The target is a bacterial multi-ubiquitin domain-containing protein, or possibly one domain of it: MAVEKDIEVEVWVNDKPVVLRGVRQTGASIKQAAITEGVRIDEDFVLSIELGGGRTKLVGDDDEVVVRAGERFLAIENDDNS

The starting binder is an antibody Fv with a heavy chain (HC) and a light chain (LC): VH: EVQLQQSGPELVKPGASVKMSCKASGYTFTGFVIHWVKQKPGQGLEWIGYIQIENGETKYNEKFKGKATLTSDKSSSTAYMELSSLTSEDSAVYYCARGRLMVYWGQGTLVTVSA VL: DIVMTQSPATLSVTPGDRVSLSCRASQSIGDYVHWYRQKSHESPRLLIKYADQLMSGIPSRFSGSGSGSDFTLSINSVEPEDVGVYYCQNSYGNRYTFGSGTKLEIK

Folding the sequences together gives this model.
Amino acid sequence: MAVEKDIEVEVWVNDKPVVLRGVRQTGASIKQAAITEGVRIDEDFVLSIELGGGRTKLVGDDDEVVVRAGERFLAIENDDNS
Amino acid sequence: EVQLQQSGPELVKPGASVKMSCKASGYTFTGFVIHWVKQKPGQGLEWIGYIQIENGETKYNEKFKGKATLTSDKSSSTAYMELSSLTSEDSAVYYCARGRLMVYWGQGTLVTVSA
Amino acid sequence: DIVMTQSPATLSVTPGDRVSLSCRASQSIGDYVHWYRQKSHESPRLLIKYADQLMSGIPSRFSGSGSGSDFTLSINSVEPEDVGVYYCQNSYGNRYTFGSGTKLEIK
């Protein structure tokens, strides 16, 4: 039986490729994978997914998402604590 | 083990077309892009384009629009590049590479265009 | 298109030398630059991603630096196995351009 976590898909975070293990992710897990792959963000950044046509949707740390290869995420520094 | 096995060398005449293959194994084929890169003998690397296997979307270097066509077949885990209207300028080794960072490369396909 | 200019075109050195290879982008590209080495009759190999991040399995004598438009690959102490052609590559804006390459050879 193929385990879903053995599936690798490549997405974008801040225009940098990030390989995710498994298609079922959360905002937190996507950011952590990006950090591990050398994208210069941290866990407090605000994550969004691009929907096409210039539209984006926020992906909270606990929001579940089913990812597809080539999807584009944007992680922006959170200024709320400045 | 990630492997990209490319088709063998091609000797073709000017004006013809050639289609080469890049068979992937050892990973989720639909999870990554496949890039194609040209290298003329004794010269540098030139990016041709990529195909996003998941949805079939392509992006081309402007220089190669109309020259190269990128396709794939998910059922055989194979990416293809077709070159049209061949001239001597198309004589080169053509590589496929997996992933946006091009970590894994095929061994290359030599194309020789000769009258 | 972003042009990647590499210098020198050829660098002839003695084993043990410290060398630096230059790559200049025609516009600012942040850290979206990568370095490959191609040995004779082989496919290119990614050495350094995002200007300064050494790939797993690459010897620590290799390092990268720079940001914006000026980038450097350094080899602390060249070994005979390091011969080959080194390419920098831009990936800014989801477009991919290679520099013309620097050939590293041993005297």
């Amino acid at each position: 039986m193929a385990v879903e976590k053995d599936i690798e898909v490549e997405v974008w975070v801040n225009d940098k490729p990030v390989v995710l293990r498994g298609v079922r992710q959360t905002g937190a897990s996507i950011k952590q994978a990006a950090i591990t792959e050398g994208v210069r963000i941290d866990e407090d950044f605000v994550l969004s997914i691009e929907l096409g046509g210039g539209r984006t949707k926020l992906v909270g740390d606990d929001d579940e998402v089913v990812v597809r290869a080539g999807e584009r995420f944007l992680a922006i520094e959170n200024d709320d604590n400045s | 083990e990630v492997q990209l096995q490319q088709s063998g060398p091609e000797l073709v005449k000017p004006g013809a077309s050639v289609k080469m293959s890049c068979k992937a194994s050892g990973y989720t084929f639909t999870g990554f892009v496949i890039h194609w890169v040209k290298q003329k003998p004794g010269q540098g690397l030139e990016w041709i384009g990529y195909i996003q296997i998941e949805n079939g979307e392509t992006k081309y270097n402007e220089k190669f629009k109309g020259k190269a066509t990128l396709t794939s077949d998910k059922s055989s885990s194979t990416a293809y590049m077709e070159l049209s209207s061949l001239t001597s300028e198309d004589s080169a080794v053509y590589y496929c590479a997996r992933g946006r960072l091009m970590v894994y490369w095929g061994q290359g396909t030599l194309v020789t265009v000769s009258a | 298109d972003i042009v990647m200019t590499q210098s020198p075109a050829t660098l002839s050195v003695t084993p043990g030398d410290r060398v630096s290879l230059s790559c200049r982008a025609s516009q600012s590209i942040g850290d979206y630059v990568h370095w490959y080495r191609q040995k004779s009759h082989e496919s290119p190999r990614l050495l350094i991603k995002y200007a300064d991040q050494l790939m797993s399995g690459i010897p620590s004598r290799f390092s990268g630096s720079g940001s914006g438009s000026d980038f450097t690959l350094s080899i602390n102490s060249v070994e005979p196995e390091d011969v080959g052609v080194y390419y920098c590559q831009n990936s800014y804006g989801n477009r991919y351009t290679f520099g013309s390459g620097t050939k590293l050879e041993i005297k």

Numbering runs sequentially along each chain. Binder residues carry an HC or LC label, and unlabelled residues belong to the target.

The site centres on target strands bearing Glu8, Val9, Glu10, Trp12, Pro17 and Val19, with Asn14 and Asp15 in the loop between them and Lys16 just after it. The heavy chain lies along these strands and reaches toward Arg68, Ala69 and Arg72. The light chain meets Trp12, the stretch from Asn14 to Lys16, and the end of a helix around Glu37.

Nothing here is measured in a lab: the structures are computed, and each outcome is a model's judgement of the interface. Every variant is built on, and compared with, the best design so far, called the baseline.

## Variant 1: HC Gly31 and HC Arg100

With histidine in place of both HC Gly31 (CDR-H1) and HC Arg100 (CDR-H3), the modelled complex seems far more tightly bound. HC Gly31 offers only a backbone hydrogen bond to Glu10. HC His31 keeps it, packs against Glu8 and Val9, and hydrogen-bonds to the Glu8 backbone.

HC His100 preserves arginine's backbone bond to Glu10 and its packing on Glu10, Trp12 and Pro17. Being mostly neutral, it also removes a positive charge from beside Arg72. Added packing and reduced repulsion are both plausible causes, but the swaps come together, so neither can take the credit alone. LC Tyr32 loses its bond to the Asn14 backbone. Both histidines join the baseline.

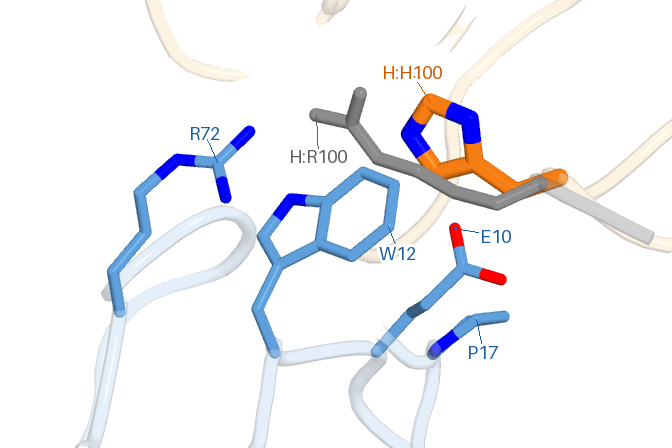
Histidine (orange) in place of HC Arg100 (gray), with the target's Glu10, Trp12, Pro17 and Arg72 in blue. Dashes in these pictures mark polar contacts in a single prediction; the text counts only contacts that most of the models share.

## Variant 2: HC Phe32 and HC Leu101

The variant with valine in place of HC Phe32 and isoleucine in place of HC Leu101 is one to drop, as it is predicted to bind far worse. In the baseline, HC Phe32 of CDR-H1 rests on Glu8, Glu10 and Val19, while HC Leu101 of CDR-H3 touches Pro17. After the swaps, the model cannot place the antibody reliably. Valine has much less reach than phenylalanine and isoleucine changes the branching, but this pair cannot tell us which matters.

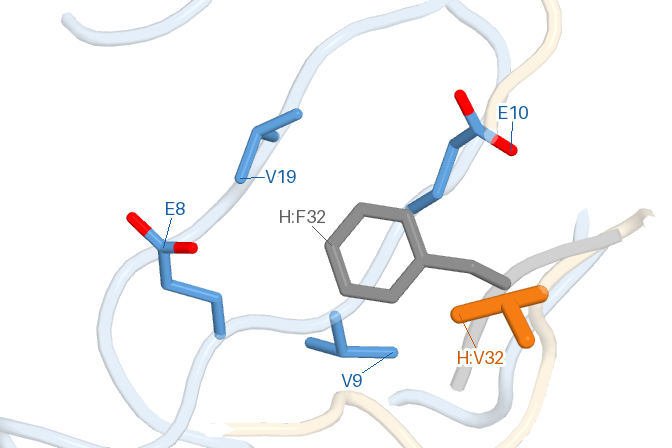
Valine in place of HC Phe32, laid onto the earlier pose beside Glu8, Val9, Glu10 and Val19.

## Variant 3: LC Tyr50

The short version for arginine in place of LC Tyr50: better predicted binding. The tyrosine, in CDR-L2, packs against Lys16. Arginine keeps that contact and adds a hydrogen bond to the backbone of Glu37. It also brings positive charge close to Lys16, so the new bond presumably outweighs some repulsion. LC Arg50 is carried forward.

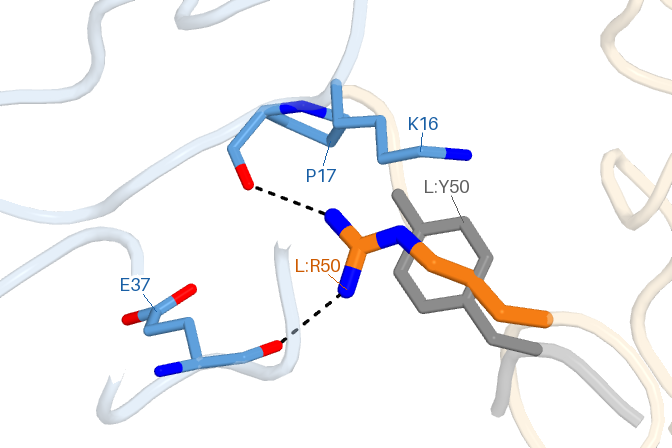
Arginine in place of LC Tyr50, with Lys16, Pro17 and Glu37.

## Variant 4: HC Phe32

Introduced into the binder, alanine in place of HC Phe32 gives a predicted affinity that is severely compromised. No dependable pose emerges. A methyl group cannot cover the surface the ring spans across Glu8, Glu10 and Val19, and that lost packing is the likely cause. Even glutamates have nonpolar stems on which a ring can rest.

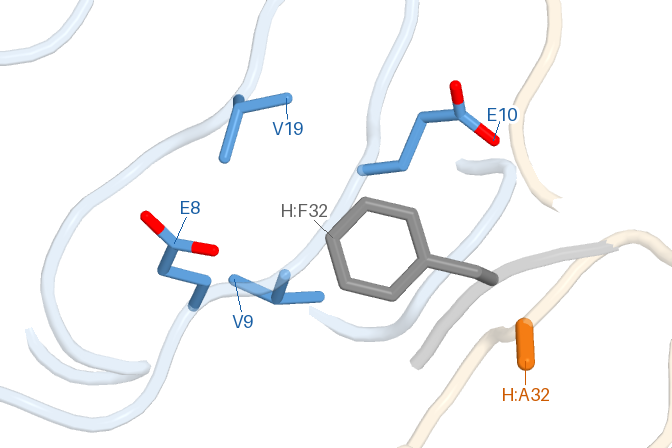
Alanine in place of HC Phe32, superimposed on the earlier pose near Glu8, Val9, Glu10 and Val19.

## Variant 5: LC Asn94 and LC Tyr96

For the variant with glycine in place of both LC Asn94 and LC Tyr96, we'd expect binding about on par with the baseline's. Both sit in CDR-L3, where the asparagine packs on Trp12 and the tyrosine only grazes it. LC Gly94 just brushes Trp12, and LC Gly96 makes no lasting contact. These side chains seem to contribute little as they stand, and the baseline is unchanged.

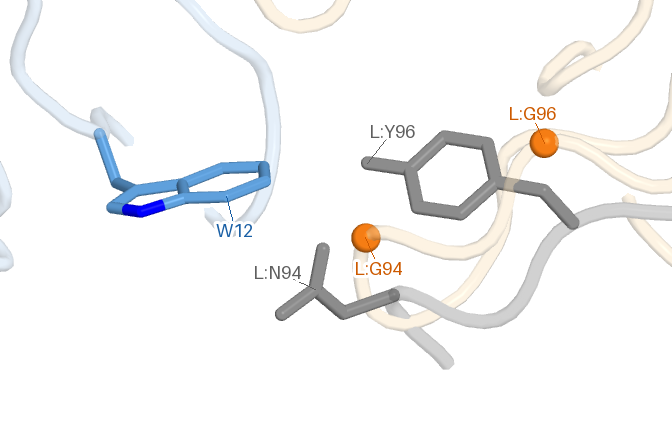
Glycines in place of LC Asn94 and LC Tyr96, beside Trp12.

## Variant 6: HC Gly99

With leucine in place of HC Gly99, the complex seems far more loosely bound in the prediction. The glycine, in CDR-H3, hardly touches Glu10, yet the variant has no trustworthy pose. Glycine fits tight spaces and allows unusual backbone angles, so leucine may crowd the loop or bend it away from the strand. The baseline keeps glycine.

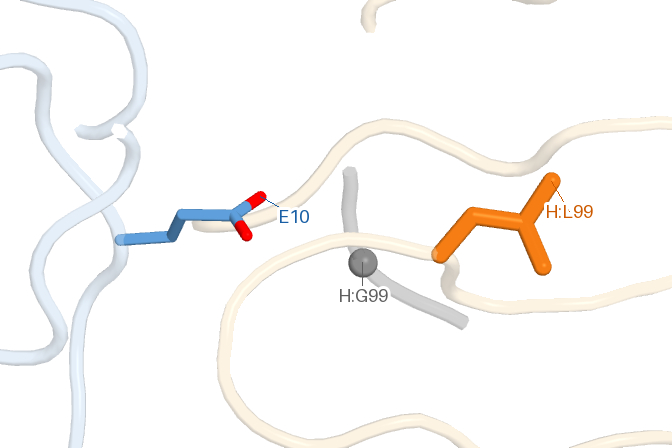
Leucine in place of HC Gly99, laid onto the earlier pose next to Glu10.

## Variant 7: HC Arg98

The variant with lysine in place of HC Arg98 is set aside, with worse predicted binding. At the base of CDR-H3, both residues make only glancing contact with Glu8, and the variant even gains packing between HC Glu54 and Ala69. The contacts do not explain the loss. Arginine may help support the loop in a way that charge alone cannot.

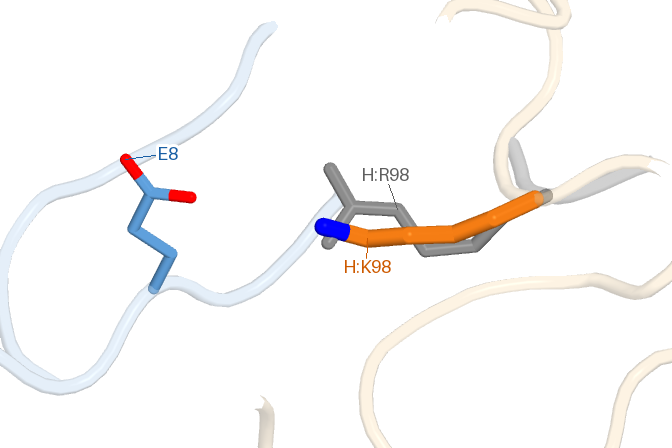
Lysine in place of HC Arg98, near Glu8.

## Variant 8: LC Asn94

For aspartate in place of LC Asn94, the short version is that binding is predicted to improve. The two side chains are nearly the same shape and both pack on Trp12, so the contacts leave the gain unexplained. One possibility is longer-range attraction to Arg72, though no salt bridge appears. That would fit the earlier glycine variant, which adds no charge and gains nothing. LC Asp94 enters the baseline.

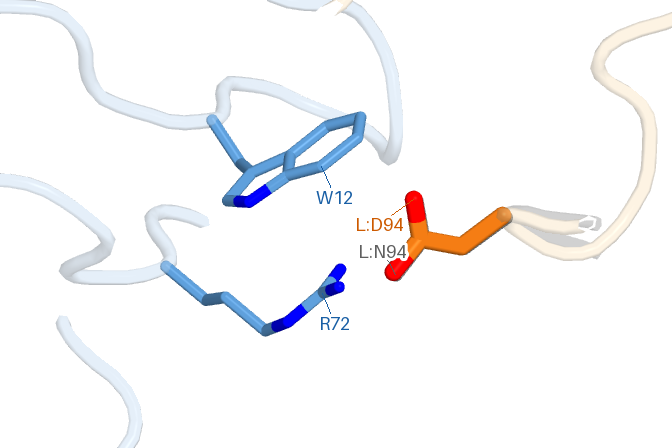
Aspartate in place of LC Asn94, with Trp12 and Arg72.

## Variant 9: LC Tyr32

Methionine in place of LC Tyr32 leaves the predicted affinity roughly conserved. In the current baseline, this CDR-L1 tyrosine hydrogen-bonds to the Asp15 backbone and packs on Asp15 and Lys16. Methionine loses the bond and only skims both residues. A visible hydrogen bond can be worth little, perhaps because water replaces it easily. With no gain, tyrosine stays.

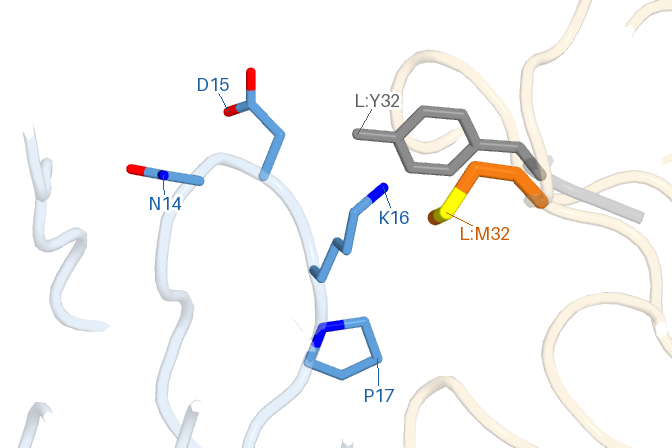
Methionine in place of LC Tyr32, alongside Asn14, Asp15, Lys16 and Pro17.

## Variant 10: LC Asp31

With glutamine in place of LC Asp31, we'd expect weaker binding than the baseline's. The aspartate, in CDR-L1, forms a salt bridge with Lys16, whereas neutral glutamine finds no stable partner. LC Tyr32 also loses its bond to the Asp15 backbone, LC Lys49 loses its bond to the Glu37 backbone, and LC Arg50 no longer has its charge near Lys16. The salt bridge probably helps hold this whole edge in position, and the aspartate is retained.

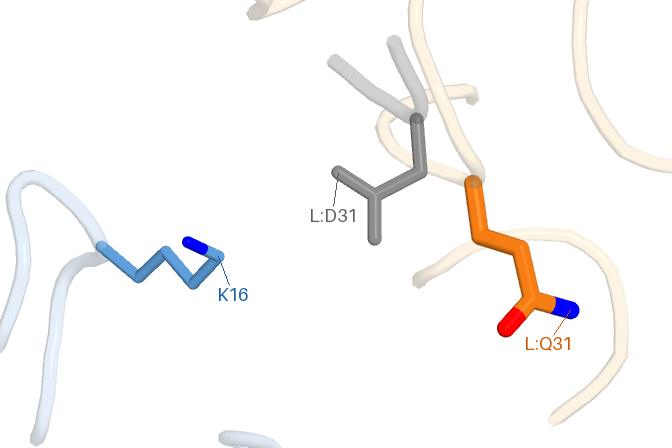
Glutamine in place of LC Asp31, near Lys16.

## Variant 11: HC Val33 and HC Gln52

With isoleucine in place of HC Val33 and serine in place of HC Gln52, the computed complex seems much more loosely bound. HC Val33 (CDR-H1) lightly touches Glu10, and HC Gln52 (CDR-H2) brushes Ala69 and Gly70. The variant yields no reliable pose. Such faint contacts do not account for so large a loss, and we cannot tell which swap is responsible. Neither is kept.

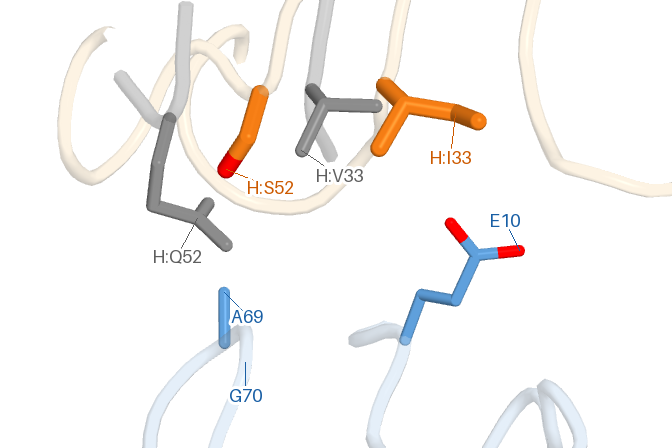
Isoleucine in place of HC Val33 and serine in place of HC Gln52, with Glu10, Ala69 and Gly70.

## Variant 12: HC His100 and LC Arg50

The variant with lysine in place of HC His100 and tryptophan in place of LC Arg50 is dropped, being predicted to bind far worse. HC Lys100 keeps histidine's backbone bond and packing but puts positive charge back beside Arg72. LC Trp50 packs on Lys16 and Pro17 but cannot make arginine's bond to the Glu37 backbone. LC Lys49 loses its Glu37 bond too, while LC Asp31 gains a salt bridge with Arg40. Each swap undoes a feature of an earlier gain, so either or both could be at fault.

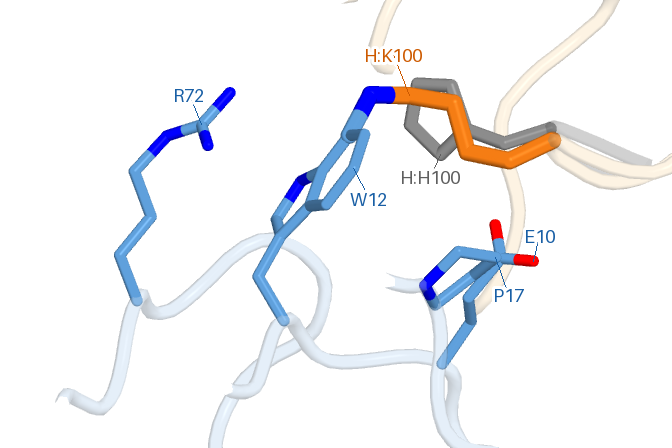
Lysine in place of HC His100, with Glu10, Trp12, Pro17 and Arg72.

## Variant 13: HC Gly99

In short, leucine in place of HC Gly99, now on a baseline carrying LC Asp94, is predicted to bind worse. This time a pose forms, but it is shifted, and leucine holds no steady contact where glycine grazed Glu10. HC His100 loses its bond and packing with Glu10, and HC Phe32 leaves Val19. Instead, HC Val33 makes a backbone bond to Glu10, and HC Tyr50 packs on Trp12 and hydrogen-bonds to Arg72. The original arrangement seems unable to accommodate leucine, so glycine remains.

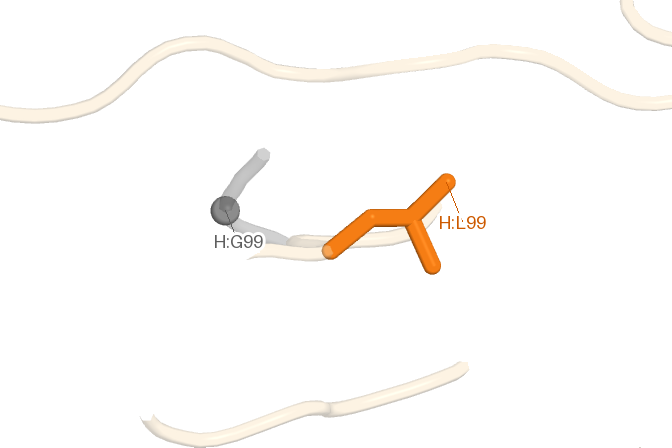
Leucine in place of HC Gly99, with the old binder laid onto the new pose and no target residue close enough to draw.

## Variant 14: HC Phe32

Introduced on its own, valine in place of HC Phe32 sharply reduces the predicted affinity. The ring's packing on Glu8, Glu10 and Val19 gives way to no credible pose. This swap alone could therefore account for variant 2, though that does not clear its isoleucine. Together with the alanine result, it suggests that a small nonpolar side chain is not enough here. Phenylalanine stays.

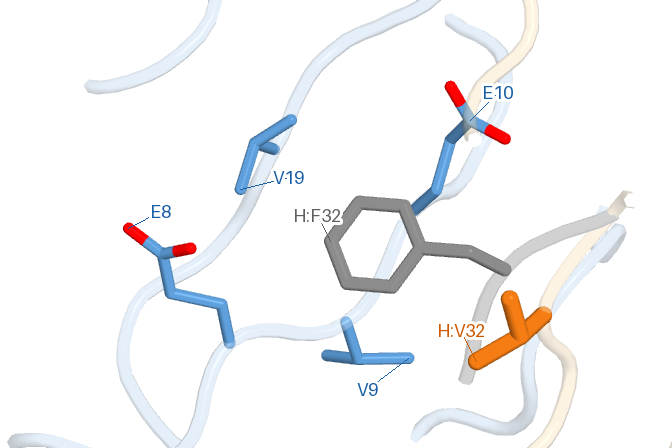
Valine in place of HC Phe32, overlaid on the earlier pose with Glu8, Val9, Glu10 and Val19.

## Variant 15: HC Leu101

For glycine in place of HC Leu101, we'd expect binding much like the baseline's. Leucine's packing on Pro17 disappears, and glycine merely brushes Glu10. Elsewhere, HC Arg98 gains a salt bridge with Glu8, and LC Lys49 loses its bond to the Glu37 backbone. The leucine may contribute little, or these changes may offset one another. The swap is not adopted.

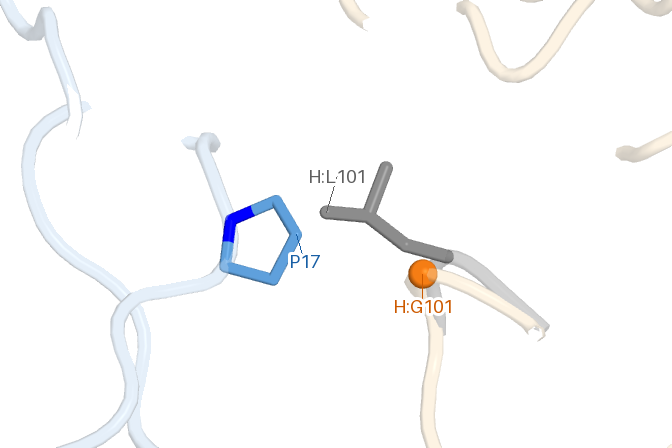
Glycine in place of HC Leu101, beside Pro17.

## The resulting design

The best design is variant 8, which carries HC His31, HC His100, LC Arg50 and LC Asp94: VH: EVQLQQSGPELVKPGASVKMSCKASGYTFTHFVIHWVKQKPGQGLEWIGYIQIENGETKYNEKFKGKATLTSDKSSSTAYMELSSLTSEDSAVYYCARGHLMVYWGQGTLVTVSA VL: DIVMTQSPATLSVTPGDRVSLSCRASQSIGDYVHWYRQKSHESPRLLIKRADQLMSGIPSRFSGSGSGSDFTLSINSVEPEDVGVYYCQNSYGDRYTFGSGTKLEIK

Its interface is modelled with confidence, and it is predicted to bind far better than the starting antibody.

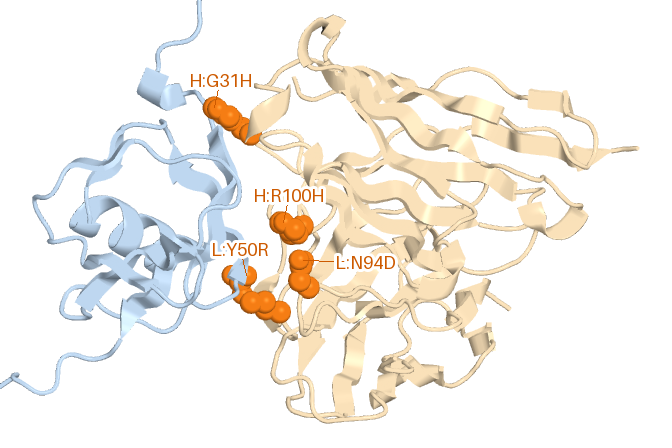
The whole final complex, with the target in pale blue, the binder in pale orange and the side chains that differ from the start as orange spheres.

## What this target asks of a binder

The predictions favor a heavy chain held closely against the strand from Glu8 to Trp12, with backbone bonds to Glu10 from HC positions 31 and 100. They favor histidine at both, as a pair: one packs on Glu8 and Val9, and the other covers Trp12 and Pro17 without a full positive charge near Arg72. HC position 32 needs a large side chain such as phenylalanine, while HC Gly99 and HC Arg98 are best left alone despite their faint contacts.

On the light chain, the predictions favor aspartate at position 31 to pair with Lys16, arginine at 50 to reach the Glu37 backbone alongside LC Lys49, and aspartate at 94 beside Trp12. LC Tyr32, LC Tyr96 and HC Leu101 look more forgiving.

They argue against shrinking HC Phe32, adding bulk at HC Gly99, neutralising LC Asp31, or combining isoleucine at HC 33 with serine at HC 52. More tentatively, they discourage positive charge at HC 100 and aromatic rings at LC 50.